# Editing a nanobody against Drosophila navojoa thioredoxin

A surface that sets carboxylates beside exposed hydrophobic groups poses a chemical problem. Nonpolar side chains gain from being covered, whereas acidic ones pay to lose their water unless they receive a hydrogen bond or a countercharge. The site considered here, on thioredoxin from Drosophila navojoa, presented both kinds of group to a 121-residue nanobody. All structures and outcomes below came from computation, and no affinity was measured.

Target sequence: MVYTVTDTNDFKTQLTNAGDKLVVVDFFATWCGPCKMIAPKLEELAQQYSEKIVVIKVDVDECEDIAMEYNVSSMPTFLFIKNSAKLEEFAGANATKLAETIQKLI

Starting nanobody: QVQLQESGGGLVQPGGSLRLSCAASGRLSSNTYMSWFRQAPGKEREFVAVALSSGGGKFYADSVQGRFTVSRDDAKNTVYLQMNSLKPEDTAVYYCAIYDKASRDREFKYWGQGTQVTVSA

Backbone model:
């Protein structure tokens, strides 16, 4: 299941509610072409690993503060968080790397 | 009504640098985003870089991260794109665009006419 957060409090709530699951965070914007291109793959992975991951999206247009907190300056950027701690991060619409990173961290 | 004028394009060798400028005429609020898009022949226009509201964050397409730097001079209503380590793949018409965050529309409404950047040996 892919969920777009509404603000910083919602983001923190989603991290807490994920429990021990891996949280995959997708930083995007509607005017970012590569962000749109990888979205179907992200949805597929969210379904495939639904028992082990939580996928959330952060629209930098709506949630600039979250992007600034994590020093995100490239789009798309994926963060991998477990127990509210960042494990890994990479930028770019690389579907293979996205899948491999999820498999590594779950 | 806002009018945008790009400048600074040209022909450059691979590995070279260019600095694009975009001056906005008309009244801008501090809540405007100033950005760069580009369009190569036969391709869709793509996002390159954005400077969010004055003092806000800067975001880049992954393909230019680390090579391009966007900046703005709010006193001059001007956005800049410093392009370093240029590659043939960067060849495109570069467009300046403006988005007012206070607007309910989620799109860049004002566009310049574009400036050509050609990276060729």
């Amino acid at each position: 299941m892919v969920y777009t957060v509404t603000d910083t409090n919602d983001f923190k709530t989603q991290l807490t509610n994920a429990g021990d699951k891996l949280v995959v965070v997708d930083f995007f914007a509607t005017w970012c072409g590569p962000c749109k291109m990888i979205a179907p793959k992200l949805e597929e992975l969210a379904q495939q690993y639904s028992e082990k991951i939580v996928v959330i999206k952060v629209d930098v247009d709506e949630c600039e503060d979250i992007a600034m907190e994590y020093n995100v300056s490239s789009m798309p950027t994926f963060l991998f968080i477990k127990n509210s701690a960042k494990l890994e991060e990479f930028a770019g619409a690389n579907a293979t790397k996205l899948a491999e990173t999820i498999q590594k961290l779950i | 009504q806002v009018q945008l004028q790009e400048s600074g394009g040209g022909l450059v060798q691979p590995g070279g640098s260019l600095r694009l400028s975009c001056a906005a005429s008309g009244r801008l609020s501090s809540n405007t985003y100033m950005s760069w898009f580009r369009q190569a022949p036969g391709k869709e226009r793509e996002f390159v870089a954005v400077a969010l509201s004055s003092g806000g964050g800067k975001f880049y397409a992954d393909s230019v991260q680390g090579r391009f730097t966007v900046s703005r001079d709010d006193a001059k209503n001007t956005v800049y794109l410093q392009m370093n380590s240029l590659k043939p793949e960067d060849t495109a018409v570069y467009y300046c665009a403006i988005y007012d965050k206070a607007s309910r529309d989620r799109e860049f409404k004002y566009w310049g006419q574009g400036t050509q950047v050609t990276v060729s040996a």

Residues are numbered sequentially along each chain, without an antibody numbering scheme. The target's acidic residues at the site were Asp59 in a strand, Asp61 and Glu62 in a loop, and Glu64 in a helix. Its nonpolar surface included Trp31, Val60, Val72 and Met75 in loops, and the helical Ala67. The nanobody approached with its three complementarity-determining regions (CDRs) and part of its framework.

Each mutant was made from, and compared with, the working design, meaning the best design up to that point. Edited positions always belong to the binder.

## Tyr99Asn/Lys101Trp

Both edits fell in CDR3, where Tyr99 lay against the target's Asp61 and Lys101 only grazed Asp61 and Glu64. With the pair made, the binder was predicted to bind the target far worse, and the starting design stayed.

No reliable binding arrangement emerged. Removing a positive charge near acidic residues, adding a bulky indole and losing the tyrosine ring could each have contributed, but their effects could not be separated.

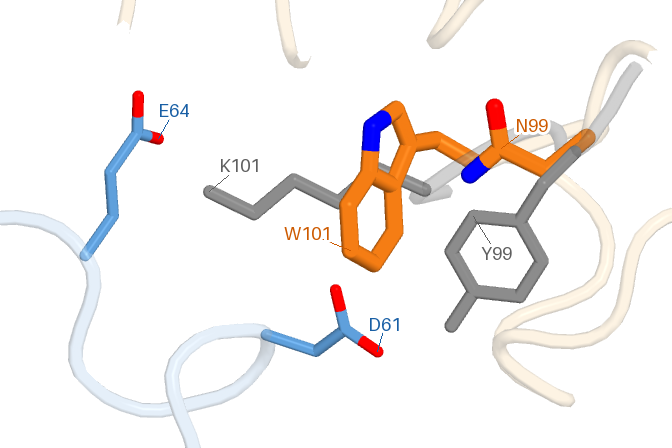
Tyr99Asn/Lys101Trp near the target's Asp61 and Glu64, with old side chains in gray, new ones in orange and target residues in blue. Only one of the repeated predictions is pictured each time, with dashes for its possible hydrogen bonds; the text follows the consensus of the predictions, so the two can differ.

## Phe59Ile

Phe59 of CDR2 rested on the target's Val60, Ala67, Val72, Ser73 and Met75. When it became isoleucine, the modelled interaction was essentially undisturbed, and the edit was not kept.

Ile59 touched Val60, Ser74 and Met75. The binder's Tyr60 gained a backbone hydrogen bond to Ser74, while its Phe47 left Met75 and its Gly57 lost a backbone hydrogen bond to Glu64. A smaller hydrophobic group apparently served here, with some rearrangement around it.

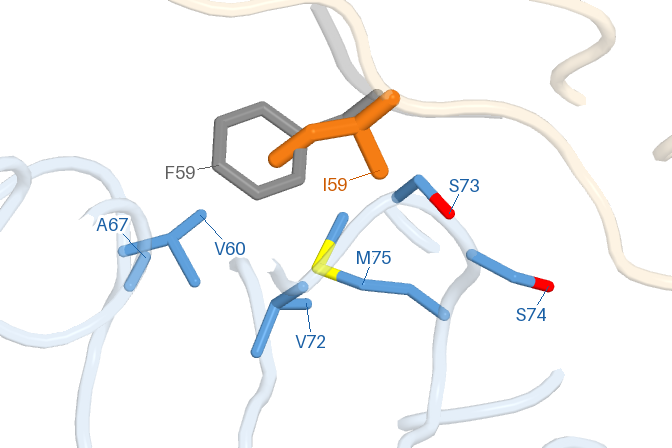
Phe59Ile among the target's Val60, Ala67, Val72, Ser73, Ser74 and Met75.

## Arg106Lys

Arg106 of CDR3 formed salt bridges with the target's Asp59 and Glu62 and packed against Glu62. With lysine in its place, binding was expected to be comparable, so arginine remained.

Lys106 retained only the bridge to Glu62. Keeping a positive charge near the acidic loop may have been enough to hold the result level.

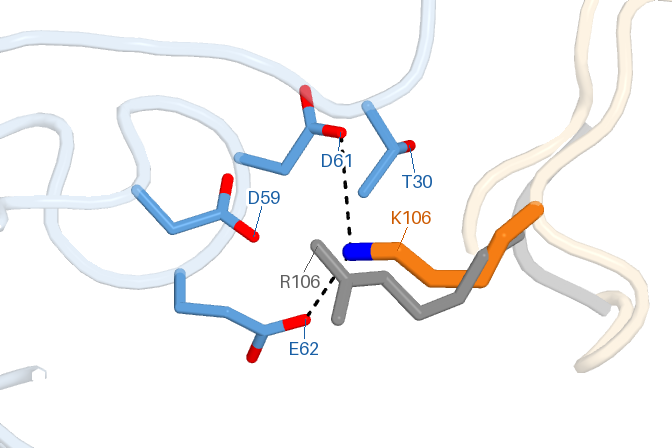
Arg106Lys beside the target's Thr30, Asp59, Asp61 and Glu62.

## Phe108Thr

Phe108 of CDR3 leaned on the target's Trp31. The prediction was that threonine strongly disfavored complex formation, and the edit was dropped.

The mutant could not be placed on the target with confidence. A short, partly polar side chain probably could not replace the broad contact between a phenyl ring and an indole.

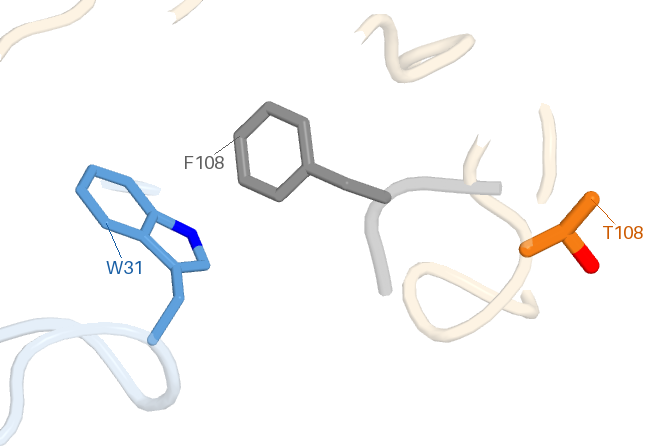
Phe108Thr laid onto the earlier design's pose, next to the target's Trp31.

## Leu52Trp

Leu52 of CDR2 packed against the target's Glu64. For tryptophan at this position, the predicted outcome was a loss of affinity, and leucine stayed.

The model gave no dependable pose from which to read contacts. One plausible explanation was that a large, rigid ring system did not fit against the helix carrying Glu64.

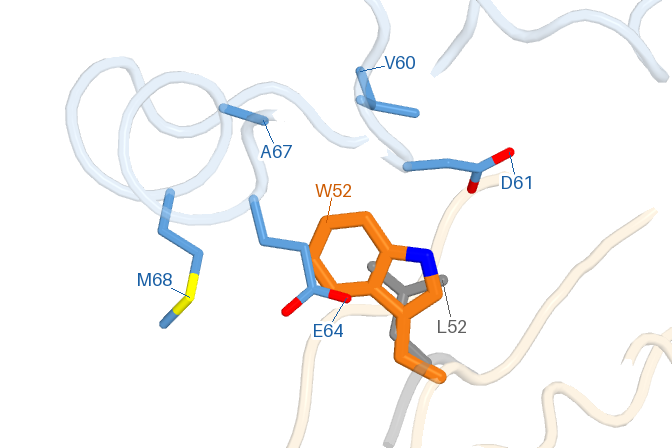
Leu52Trp near the target's Val60, Asp61, Glu64, Ala67 and Met68.

## Phe108Leu

This mutant put leucine in place of the CDR3 phenylalanine that contacted the target's Trp31. According to the prediction, it would bind much worse, so it was set aside.

Again the position of the binder was uncertain. Since both threonine and leucine fared badly, greasiness alone seemed insufficient, and the size or flat face of phenylalanine probably mattered.

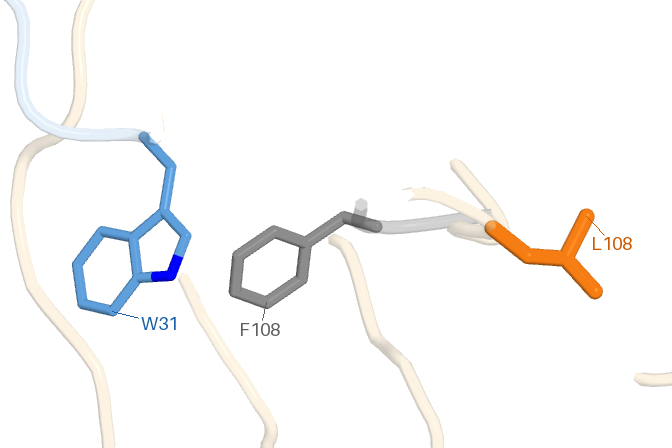
Phe108Leu superposed on the earlier design's pose, with the target's Trp31.

## Leu52Tyr/Phe108Tyr

Tyrosines replaced both Leu52, which touched the target's Glu64, and Phe108, which touched its Trp31. These edits severely undermined the computed interaction, and neither was retained.

No convincing complex was obtained. A ring at position 52 might have caused crowding, as suspected for tryptophan, or the added hydroxyl at 108 might have been unwelcome. The double mutant could not distinguish these possibilities.

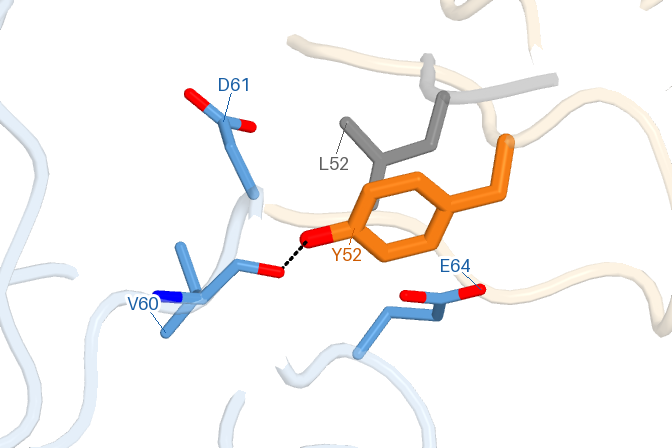
The Leu52Tyr edit near the target's Val60, Asp61 and Glu64.

## Gly57Ser/Tyr99Arg

Gly57 of CDR2 made a backbone hydrogen bond to the target's Glu64, and Tyr99 of CDR3 packed against its Asp61. With both replaced, binding was predicted to be better, and this mutant became the working design.

Ser57 kept the backbone bond and added another hydrogen bond and packing with Glu64. Arg99 formed a salt bridge with Asp61, and the binder's framework residue Asp62 gained a backbone-to-backbone hydrogen bond with the target's Met75. Each edit gave a carboxylate a polar partner, which plausibly helped, although neither could be credited alone.

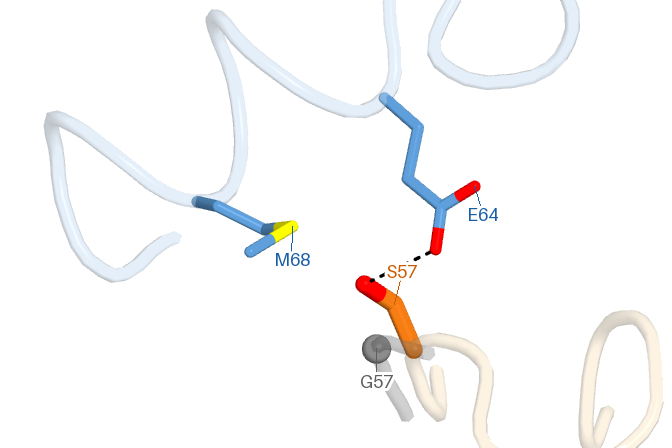
The Gly57Ser edit beside the target's Glu64 and Met68.

## Tyr33Arg

Tyr33 of CDR1 both hydrogen-bonded to and packed against the target's Asp61. Arginine here left predicted complex formation largely unaffected and was not carried forward.

Arg33 made a salt bridge with Asp61 and a hydrogen bond to its backbone, but the packing was gone. One useful interaction may simply have been traded for another, particularly as the binder's Arg99 already supplied a countercharge.

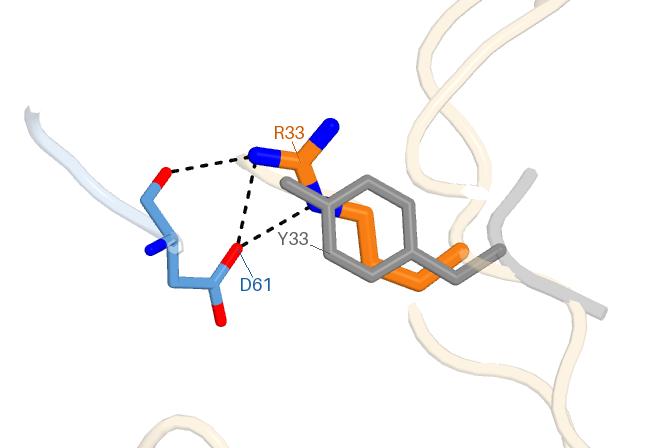
Tyr33Arg facing the target's Asp61.

## Leu52Asn

Here the CDR2 leucine lying against the target's Glu64 became asparagine, which is similar in size but polar. The computed result was lower affinity, and the working design was unchanged.

Asn52 hydrogen-bonded to Glu64, and the binder's Lys101 gained a salt bridge to the same residue. However, the leucine's packing disappeared, as did the contact of the binder's Phe47 with Met75. The new polar bonds apparently did not repay the lost nonpolar contact.

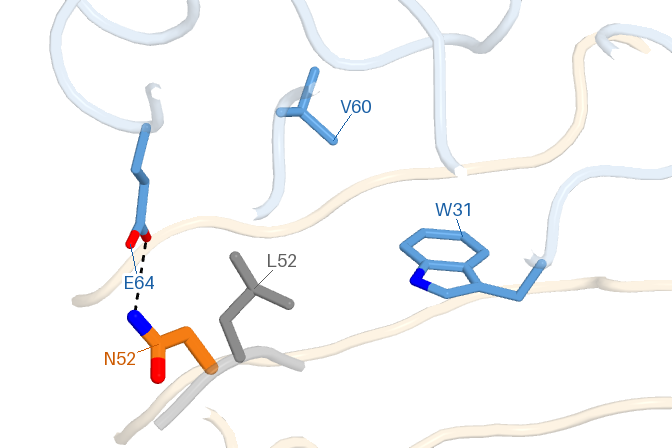
Leu52Asn with the target's Trp31, Val60 and Glu64.

## Lys58Leu

Lys58 of CDR2 made only glancing contact with the target's Ser73. With leucine there, the binder was expected to bind about equally well, and lysine was kept.

Leu58 was just as peripheral to Ser73. Neither side chain engaged much of the target, which probably explained why the charge made so little difference.

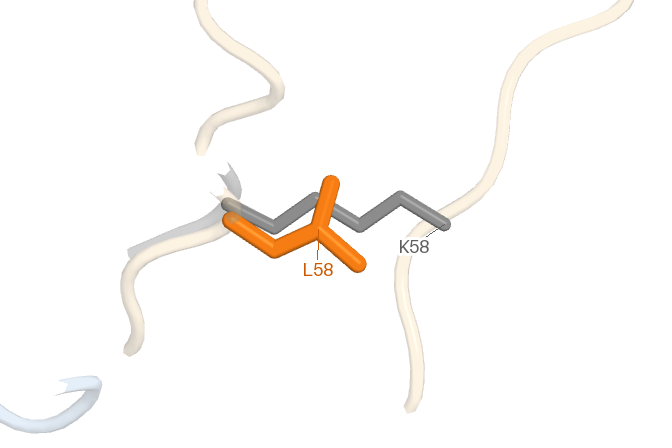
Lys58Leu, with no target residue near enough to be drawn.

## Leu52Ser/Phe59Met

Both edits altered CDR2, where Leu52 touched the target's Glu64 and Phe59 covered the patch around its Val60, Val72 and Met75. Together they greatly weakened the modelled interaction, and both were discarded.

The prediction did not settle on a trustworthy pose. Serine removed nonpolar bulk while methionine exchanged a rigid ring for a flexible chain, and either or both might have loosened the loop's fit.

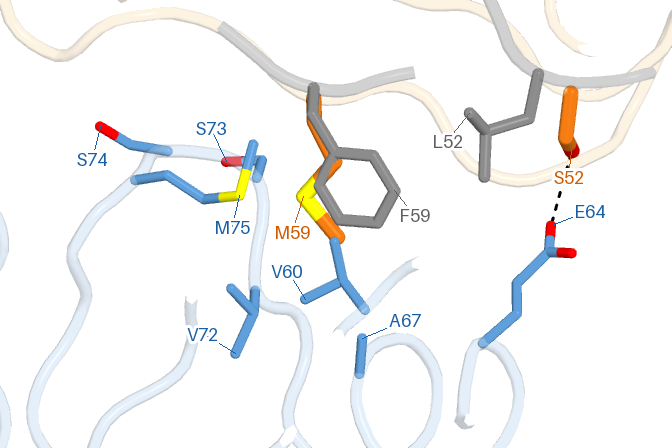
Leu52Ser/Phe59Met near the target's Val60, Glu64, Ala67, Val72 and Met75.

## Val50Pro

Val50 of CDR2 sat against the target's Trp31. With proline substituted, predicted binding was far poorer, so valine remained.

There was no credible pose to inspect. Proline restricts the backbone and lacks an amide hydrogen, so it may have distorted the start of CDR2 as well as changing the surface offered to Trp31.

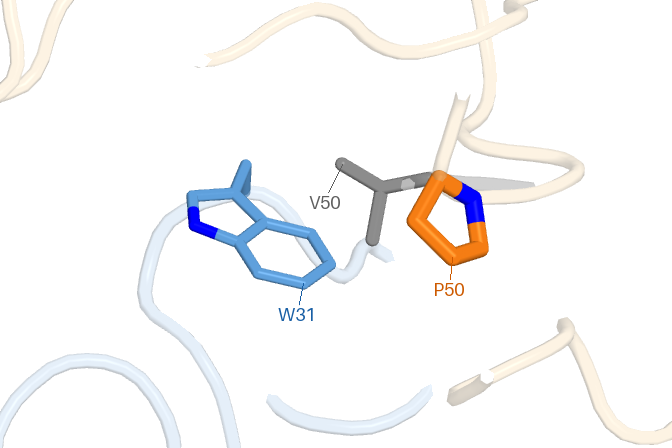
Val50Pro placed on the earlier design's pose, beside the target's Trp31.

## Leu52Met

Methionine next replaced the leucine that packed against the target's Glu64. This edit favored complex formation in the model and entered the working design.

Met52 kept the contact with Glu64 and also reached the target's Trp31 and Val60. The binder's Lys101 formed a salt bridge with Glu64, but that bridge had also appeared with asparagine, so the wider packing was the likelier cause. A slender, flexible, nonpolar chain seemed to fit where tryptophan was too bulky and asparagine too polar.

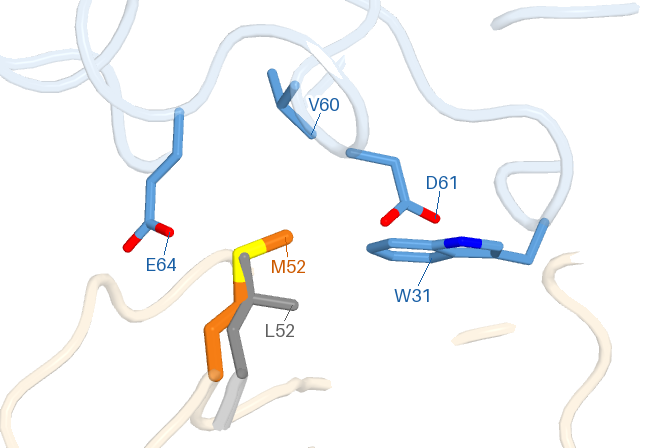
Leu52Met among the target's Trp31, Val60, Asp61 and Glu64.

## Phe59Tyr

This edit added a hydroxyl to the CDR2 ring that covered the target's Val60, Ala67, Val72, Ser73 and Met75. The predicted outcome was a drop in affinity, and phenylalanine stayed.

Tyr59 touched the same residues, but the binder's Met52 lost Trp31 and Val60, and its Asp62 lost the backbone bond to Met75. Accommodating a hydroxyl in this mostly nonpolar patch may have shifted the neighboring contacts. That reading also fitted the earlier tolerance of isoleucine.

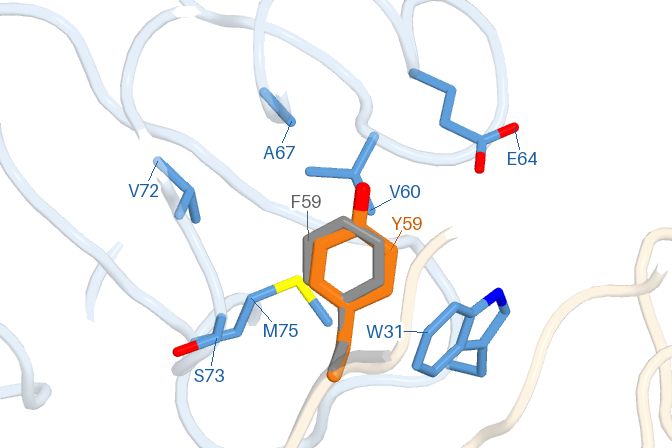
Phe59Tyr with the target's Trp31, Val60, Glu64, Ala67, Val72, Ser73 and Met75.

## Arg106Lys with Met52, Ser57 and Arg99

In the working design, Arg106 of CDR3 bridged to the target's Asp59 and Glu62 and packed against Asp61 and Glu62. With lysine substituted in this setting, the binder was predicted to bind better, and the edit was carried forward.

Lys106 made the same contacts as arginine, so these did not explain the gain. It did hold the bridge to Asp59, which it had lost in the starting design. An edit's effect could evidently depend on the rest of the binder.

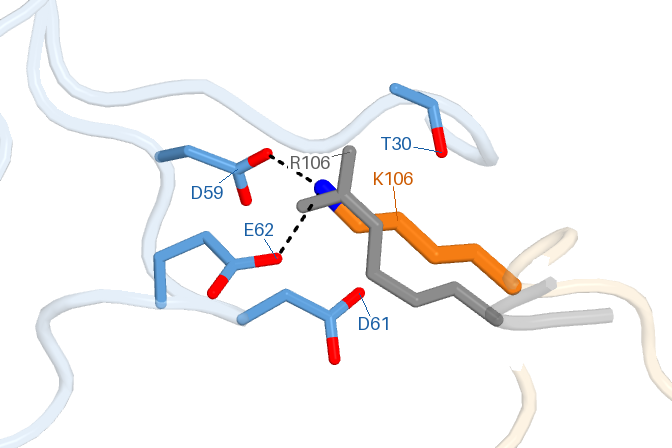
Arg106Lys near the target's Thr30, Asp59, Asp61 and Glu62.

## Val50Met

The CDR2 valine touching the target's Trp31 was lengthened to methionine. As a result, the computed interaction was badly undermined, and the edit was rejected.

Met50 still touched Trp31, and the binder's Met52 gained contact with Asp61. However, the binder's Tyr33 lost both its hydrogen bond and its packing with Asp61, and its Phe47 lost Met75. The longer chain probably displaced its neighbors. Taken with the proline result, this suggested a need for a compact residue that preserved the backbone.

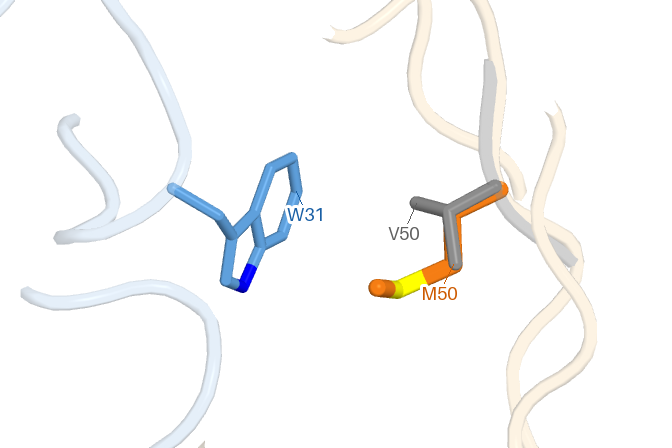
Val50Met against the target's Trp31.

## The resulting design

The best design carried Leu52Met/Gly57Ser/Tyr99Arg/Arg106Lys. It was predicted to bind far better than the starting nanobody, although confidence in its modelled interface was only moderate.

Final nanobody: QVQLQESGGGLVQPGGSLRLSCAASGRLSSNTYMSWFRQAPGKEREFVAVAMSSGGSKFYADSVQGRFTVSRDDAKNTVYLQMNSLKPEDTAVYYCAIRDKASRDKEFKYWGQGTQVTVSA

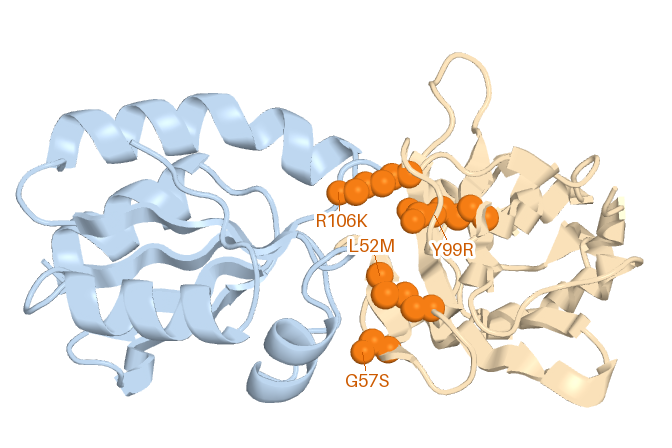
The final complex, with the target in pale blue, the binder in pale orange and side chains that differ from the start as orange spheres.

## What this target wants from a binder

On the nonpolar surface, the predictions favored closely fitting hydrophobic side chains. The target's Trp31 was covered by the binder's Phe47, Val50, Met52 and Phe108, with compact valine preferred at 50, flexible methionine at 52 and phenylalanine at 108. Position 59 suited phenylalanine and tolerated isoleucine against the patch around the target's Val60 and Met75.

At the acidic residues, the predictions favored hydrogen-bond donors and positive charges. The binder's Tyr33 and Arg99 met Asp61, Ser57 and Lys101 met Glu64, and Lys106 met Asp59 and Glu62, although Ser57 and Arg99 were supported only as a pair. The framework residues Tyr60, Asp62 and Gln65 supplied hydrogen bonds to the target's loop from Ser73 to Met75, but were never varied.

The predictions argued against proline or methionine at 50, a bulky ring or a small polar group at 52, tyrosine at 59, and smaller nonaromatic residues at 108. They favored adding polar partners for the target's carboxylates while keeping the hydrophobic packing intact.